Mutations in a nanobody designed against phosphohistidine phosphatase SixA

The target was phosphohistidine phosphatase SixA from Actinomycetes.

Target sequence: MSTSDPDSRLLLVMRHGKAESNAARIDRERRLTDRGRSQAQLVGEYLRSQGVKLARVLVSDAARTRETWEHVAAQMPGLDAEVTFHEEIYAGGPSEVLELLHGSEDRHPVVMVVGHEPTVASLVARLADEESDAGSIAQARIGLPTGAMGVLSGALDDWRELREGSLTLHTIVRP

Starting nanobody, numbered sequentially rather than by an antibody scheme: EVQLVESGGGVVQPGGSLRLSCVASRITLSSYHMAWYRQTPGNQRDWLATIFTDGSTYYADSVKGRFTVSRDNAKNTVYLQMNSLRPEDTALYYCRDIAGYYWGQGTLVTVSS

Modelled complex:
């Protein structure tokens, strides 16, 4: 799913894949399970099959989100995106992610976020407009399963216009 | 600390060839999918070629047939062989793992008569 309209923006919001639950580990260092890696691979395959041209990728600075992104990226041999890693996505909430997104530029028509619950579901639900898919909104209000990705788009003149209700939530991809 | 260091850039006439190298320290490149990019005047970034850990390769249409990416695991090095160079190939060339964990400062290639 890619944009061909110069004013159209595409936002992809993904929760990391299934992670190990070993309580003896430092939370930031928890890694993906085999299932979590497979979930990330399936999302990457989906993005490739849809012809998505990622331009900017914001990844939470935790092991499980970095590993999720690694496995998504491995499915996209022509990836030409600005990829950055952010403590704010790990430690903050939806407002911190929104602030990062406001830093996106015209050369970034397609932006992806890899983050955590409850932040990613809250962000998706907050951004969704009245034209959004009702089933997907209901899912976002419950929470995103591991590896799930919300797909949002809208006609924004500028990423700084991104605000509550400013994008249409089309679907939540579940690997 | 991890470093990727590109080398092999320089000034070459149109139709010439150059071989760029990307050498890593403190990581094993064979464990990473690696790619070459260039940044042209005006700050436009272009993906050029990717080499996966299994050795499979992919190329942008603009360089297919002229550029070849390869890997020497014993030397912890990824190469970009550039043939039939044109003035529009003038750019800063750099390597990066495809996920964006590591990248180098780049090596300058100037194609000019």
């Amino acid at each position: 799913m890619s944009t061909s309209d110069p004013d159209s923006r595409l936002l992809l919001v993904m929760r990391h894949g299934k992670a190990e639950s070993n309580a003896a580990r430092i939370d930031r260092e928890r890694r993906l399970t085999d299932r979590g890696r497979s979930q990330a691979q399936l999302v990457g395959e989906y993005l490739r099959s849809q012809g998505v041209k990622l331009a900017r990728v914001l990844v939470s600075d935790a092991a499980r989100t970095r590993e999720t992104w690694e496995h998504v990226a491995a499915q996209m041999p022509g990836l030409d995106a600005e990829v950055t890693f952010h403590e704010e996505i790990y430690a903050g909430g939806p407002s911190e992610v929104l602030e990062l997104l406001h830093g996106s530029e015209d050369r970034h028509p397609v932006v992806m976020v890899v983050g955590h619950e409850p932040t990613v579901a809250s962000l998706v639900a907050r951004l969704a407009d009245e034209e959004s898919d009702a089933g997907s909104i209901a899912q976002a209000r419950i929470g995103l399963p591991t590896g799930a990705m919300g797909v949002l788009s809208g006609a924004l003149d500028d990423w700084r216009e991104l605000r509550e209700g400013s994008l249409t939530l089309h679907t939540i991809v579940r690997p | 600390e991890v470093q990727l260091v590109e080398s092999g850039g320089g000034v070459v006439q149109p139709g010439g060839s150059l071989r760029l190298s990307c050498v890593a320290s403190r990581i094993t490149l064979s464990s990473y999918h690696m790619a070459w990019y260039r940044q042209t005047p005006g700050n436009q970034r272009d993906w050029l070629a990717t080499i996966f850990t299994d050795g499979s390769t992919y190329y942008a249409d603009s360089v297919k047939g002229r550029f070849t990416v390869s890997r020497d695991n014993a030397k912890n090095t990824v190469y970009l062989q550039m043939n039939s160079l044109r003035p529009e190939d003038t750019a800063l060339y750099y390597c990066r793992d495809i996920a964006g964990y590591y990248w180098g400062q780049g090596t300058l290639v100037t194609v000019s008569s």

All structures were modelled, and every effect on binding is a prediction drawn from them rather than a measurement.

1. The first variant changed T to L at position 50, in the nanobody's CDR2, and predicted binding was greatly reduced. In the parent, T50 lay against the target's loop residue P77 and formed a hydrogen bond with its backbone. The variant could not be placed reliably on the target, so its contacts were unknown. Leucine is larger than threonine and has no hydroxyl, which suggested a lost hydrogen bond, crowding against the loop, or both.

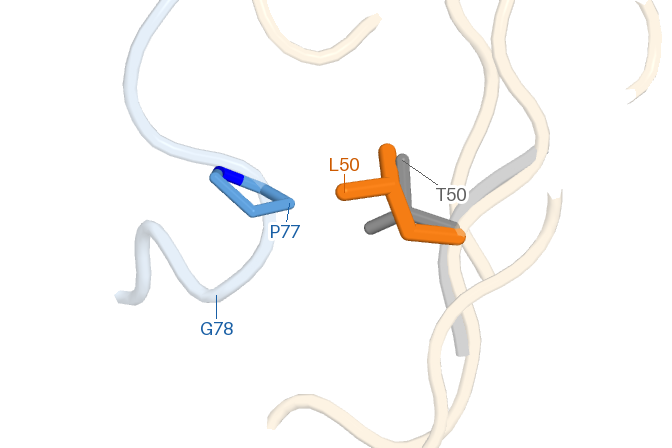
T to L at position 50, overlaid on the parent's pose near target P77 and G78, with the old side chain in gray, the new one in orange and target residues in blue. Throughout, dashed lines are the polar contacts of just the one model drawn; the text counts only contacts that most of the models share.

2. Two CDR3 mutations were combined, R to P at position 96 and Y to W at position 101, and the modelled interface deteriorated sharply. The parent's R96 had hydrogen bonded to the backbone of target A81. Its Y101 had bonded to the backbone of target R66 while resting against R66, E70 and F85. No dependable pose emerged for the variant. Proline cannot donate a hydrogen bond, and tryptophan replaces the tyrosine hydroxyl with a bulkier ring system, so either mutation could have been responsible.

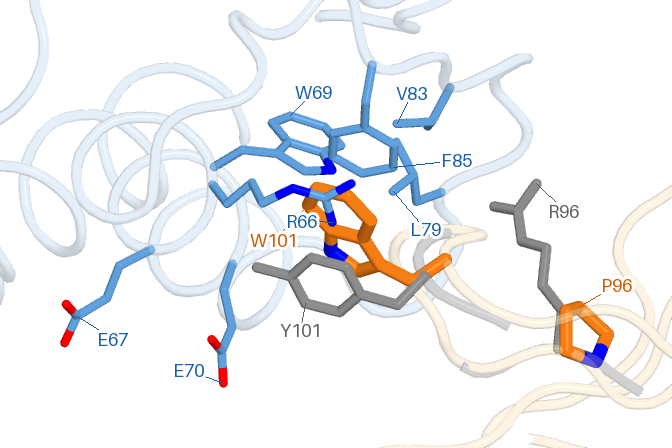
R to P at position 96 and Y to W at position 101, superimposed on the parent's pose with target R66, E70, L79 and F85.

3. With T to M at position 50, the nanobody was expected to be a much weaker binder. Its placement became uncertain, leaving no identifiable replacement for the contacts of T50 with target P77. Methionine is flexible and can adapt to awkward spaces, but it is long and cannot offer the backbone a hydroxyl. Flexibility was apparently no substitute for a short polar group.

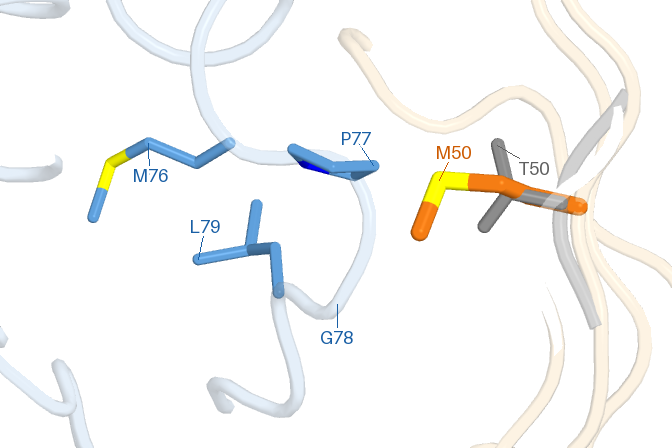
T to M at position 50, laid onto the parent's pose beside target residues M76 to L79.

4. Exchanging T for I at position 50 greatly reduced predicted binding. Isoleucine shares the branched beta carbon of threonine, but carries an ethyl group where threonine has its hydroxyl. Even with this similar shape, the model found no convincing arrangement of the complex. The result strengthened the inference that the hydrogen bond to the backbone of target P77 mattered, although the extra bulk remained a possible cause.

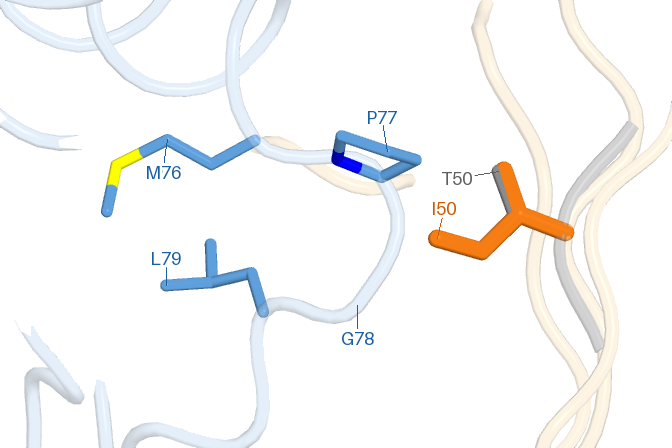
T to I at position 50, overlaid on the parent's pose with target M76, P77, G78 and L79.

5. The mutation A to K at position 99, in CDR3, made the modelled interface deteriorate severely. The parent's A99 had sat against E70 on the target's helix, and its backbone had hydrogen bonded to target W69. Lysine might in principle pair with that glutamate, but the variant had no trustworthy pose in which to look for a salt bridge. A backbone hydrogen bond requires a close approach, and the long side chain may have prevented it.

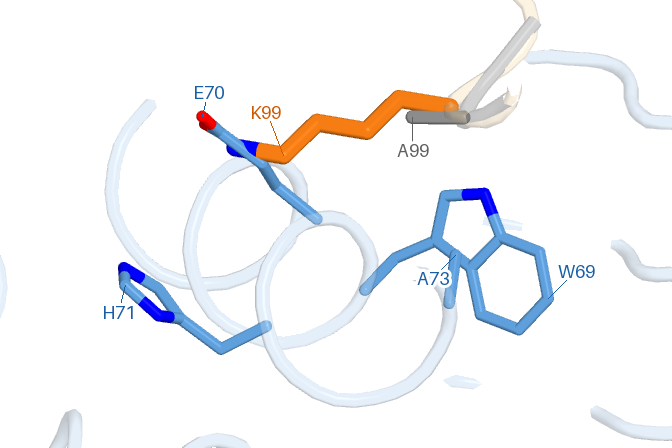
A to K at position 99, superimposed on the parent's pose near target W69, E70, H71 and A73.

6. Changing R to I at position 96 gave a variant expected to be a far weaker binder. Arginine had reached the backbone of target A81, and its guanidinium group is well suited to donating hydrogen bonds to exposed carbonyls. The short, nonpolar isoleucine side chain can do nothing comparable. The binding mode was unresolved, but this single mutation pointed to a need for reach and polarity at this position.

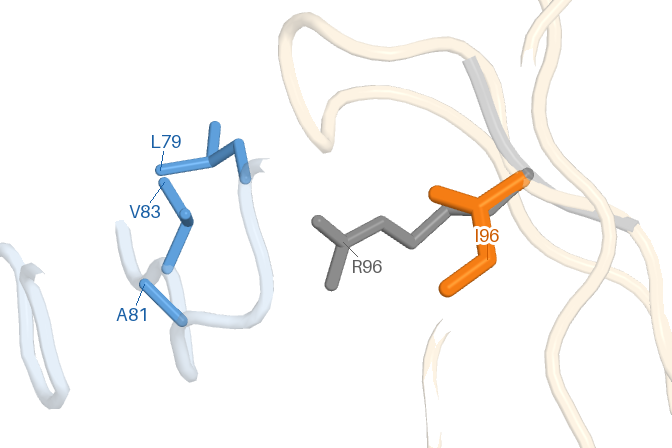
R to I at position 96, laid onto the parent's pose with target L79, A81 and V83.

7. When Y was changed to K at position 101, predicted binding was again heavily reduced. The tyrosine had done two jobs, covering target R66, E70 and F85 and hydrogen bonding to the backbone of R66. Lysine can donate hydrogen bonds, but it lacks a broad, rigid face and would bring a positive charge close to the target's arginine. Either drawback might account for the result, as the variant's orientation could not be established.

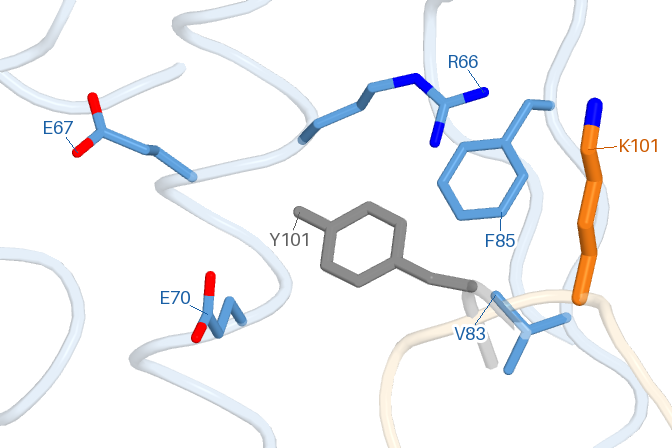
Y to K at position 101, shown with target R66, E67, E70, V83 and F85.

8. The next variant paired I to W at position 98 with Y to V at position 101, both in CDR3, and its modelled interface deteriorated badly. The parent's I98 had only grazed target A73, M76 and L79. Tryptophan might have filled that space or overfilled it, while valine removed both the ring and the hydroxyl with which Y101 had met the target's helix. No reliable complex was obtained, and the effects of the two mutations could not be separated.

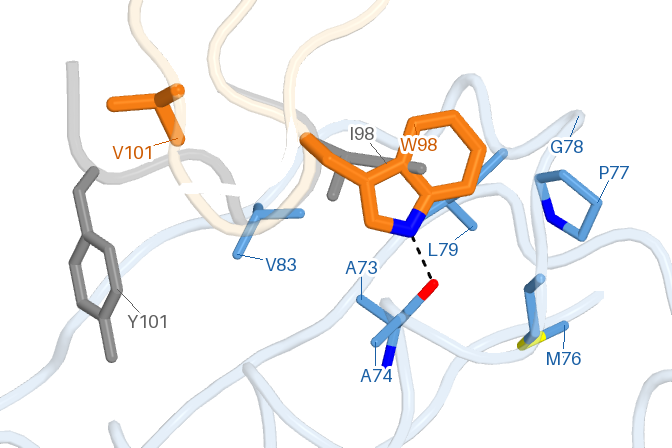
I to W at position 98 and Y to V at position 101, with target A73, M76, L79 and V83 among the residues drawn.

9. Replacing F with M at position 52, in CDR2, improved predicted binding, and this variant became the parent. Both side chains lay against target P77. Methionine kept a nonpolar surface next to the proline, and its flexibility may have let neighbouring residues settle more easily. The only new interaction looked unfavorable, since the nanobody's D46 came near the similarly charged D80 of the target. The contacts therefore did not explain the gain.

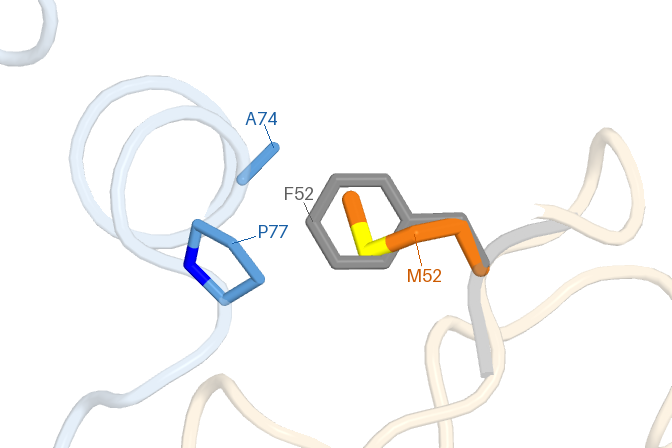
F to M at position 52, shown beside target A74 and P77.

10. On this parent, T to W at position 50 together with Y to A at position 101 was expected to give a much weaker binder. The first mutation put the largest side chain where a small hydroxyl-bearing one had bonded to the backbone of target P77. The second cut the ring that had covered target R66, E70 and F85 down to a methyl group. The variant's pose was uncertain, and neither mutation could be blamed alone, since other replacements at each position had already sufficed to reduce predicted binding.

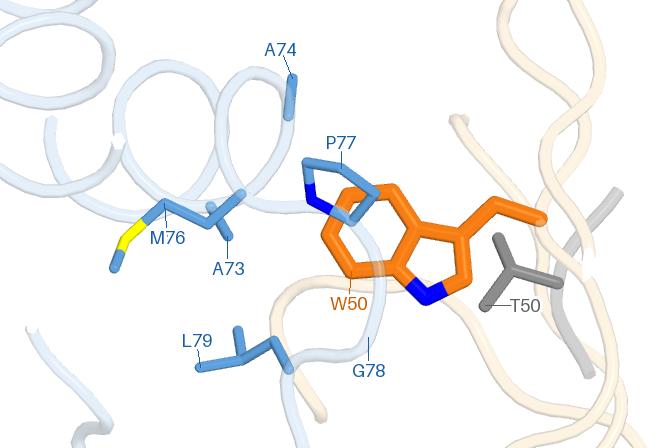
T to W at position 50, shown with target A73, A74 and residues M76 to L79.

11. The modelled interface deteriorated markedly after A was changed to P at position 99. In the parent, the backbone of A99 had hydrogen bonded to target W69, whereas the variant could not be positioned with any certainty. Proline is compact, but it restricts the main chain and removes the amide hydrogen. Taken with the lysine result, this suggested that the site needed a small residue that left the shape of CDR3 undisturbed.

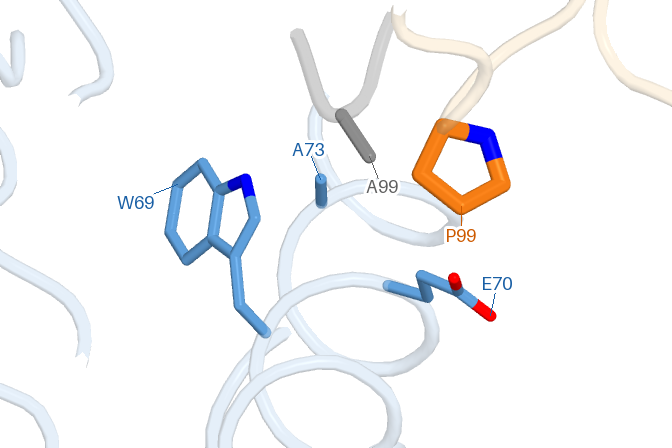
A to P at position 99, shown with target W69, E70 and A73.

12. Changing Y to F at position 58, in CDR2, improved predicted binding, and the mutation passed into the new parent. The ring stayed against target P77, consistent with the common stacking of aromatic faces on proline. The tyrosine hydroxyl had made no hydrogen bond to the target, so its removal probably cost little. The nanobody's M52 lost its contact with P77, however, and the contacts offered no clear reason for the gain.

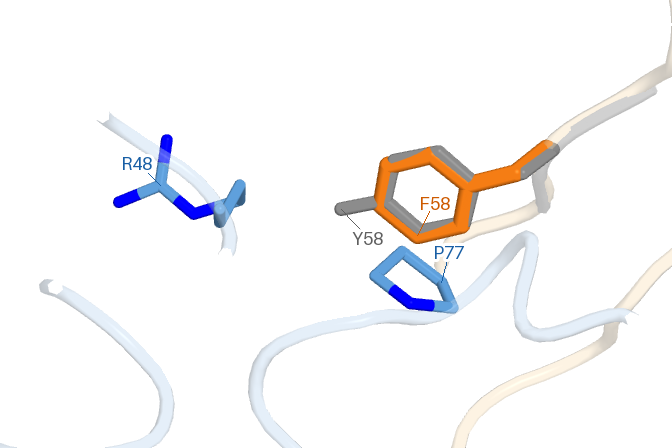
Y to F at position 58, shown with target R48 and P77.

13. A variant combining F to Y at position 58 with I to L at position 98 was expected to be a stronger binder, and it replaced the parent. The restored tyrosine met target P77 just as phenylalanine had. The parent's I98 had rested on A73 and A74 of the target's helix, whereas L98 lay against P77. This design differed from variant 9 only at position 98 and surpassed it, so leucine was beneficial in the Y58 background. Its branch point, one carbon farther from the backbone, may have suited the proline better. Leucine was never tested alongside F58.

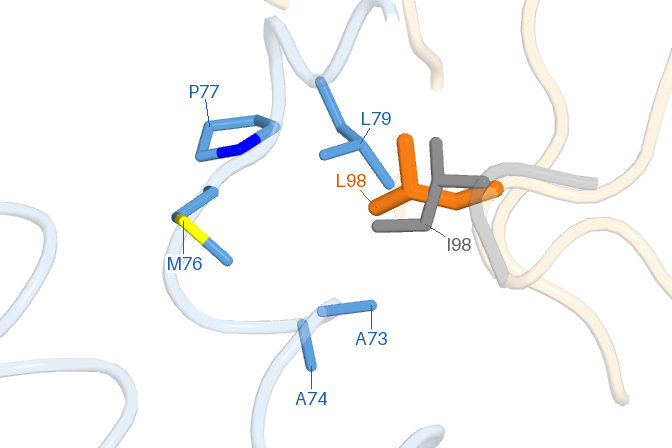
I to L at position 98, shown with target A73, A74, M76, P77 and L79.

14. With Y to L at position 58, predicted binding was greatly reduced, and the parent was retained. Leucine still touched target P77, so the contacts alone did not account for the decline. Since both tyrosine and phenylalanine had served well here, the likeliest inference was that a flat aromatic face supported the proline in a way that a branched aliphatic group could not.

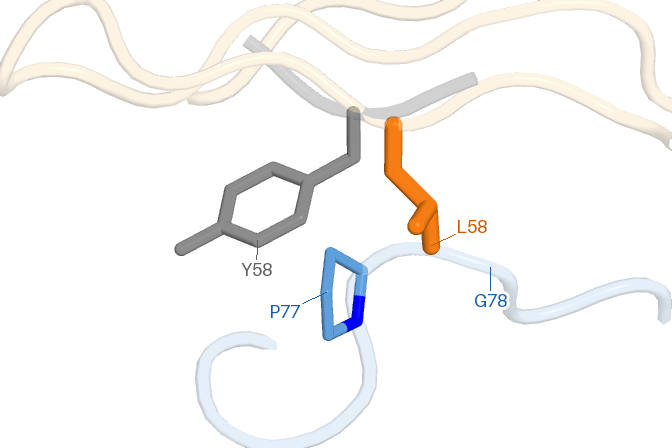
Y to L at position 58, shown beside target P77 and G78.

15. The mutation T to M at position 50 was repeated in the parent carrying M52 and L98, and the modelled interface deteriorated sharply. T50 had still been touching target P77 and bonding to its backbone, and the methionine variant once more lacked a reliable pose. The changes at positions 52 and 98 had apparently not relaxed the preference for threonine.

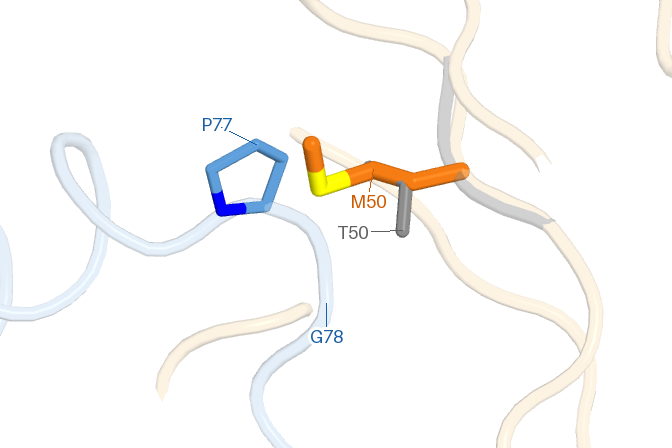
T to M at position 50, overlaid on the parent's pose near target P77 and G78.

Variant 13 was the best design overall. It differed from the start by F to M at position 52 and I to L at position 98, its interface was modelled with confidence, and it was expected to be a much stronger binder.

Final sequence: EVQLVESGGGVVQPGGSLRLSCVASRITLSSYHMAWYRQTPGNQRDWLATIMTDGSTYYADSVKGRFTVSRDNAKNTVYLQMNSLRPEDTALYYCRDLAGYYWGQGTLVTVSS

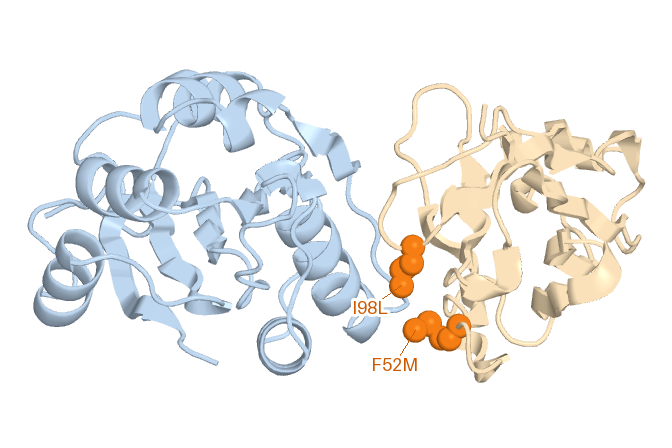
The whole final complex, with the target in pale blue, the nanobody in pale orange and the side chains that differ from the start as orange spheres.

On this target, the predictions favored a binder that surrounded P77 with nonpolar surface while hydrogen bonding to the exposed backbone nearby. Around that proline they favored the small, polar T50, an aromatic ring at position 58 and leucine at position 98, together with the framework residue W47. Methionine was preferred to phenylalanine at position 52, although it ended without a direct contact. Farther along the target's loop, the long hydrogen bond donor R96 reached the backbone of A81. Against the target's helix, the preferred residues were a small A99, with its backbone bonded to W69, and Y101, which bonded to the backbone of R66 and covered R66 and F85.

Other nanobody residues contributed contacts but were never varied. H33 met target A74, Y37 bonded to the backbone of target L79, and R45 formed a salt bridge with target D80, which also lay near the like charge of the nanobody's D46. The predictions argued against larger nonpolar side chains at position 50, an aliphatic replacement at position 58 or 96, lysine or proline at position 99, and giving up the tyrosine at position 101. They favored modest nonpolar exchanges around P77 that spared the residues bonded to the target's backbone.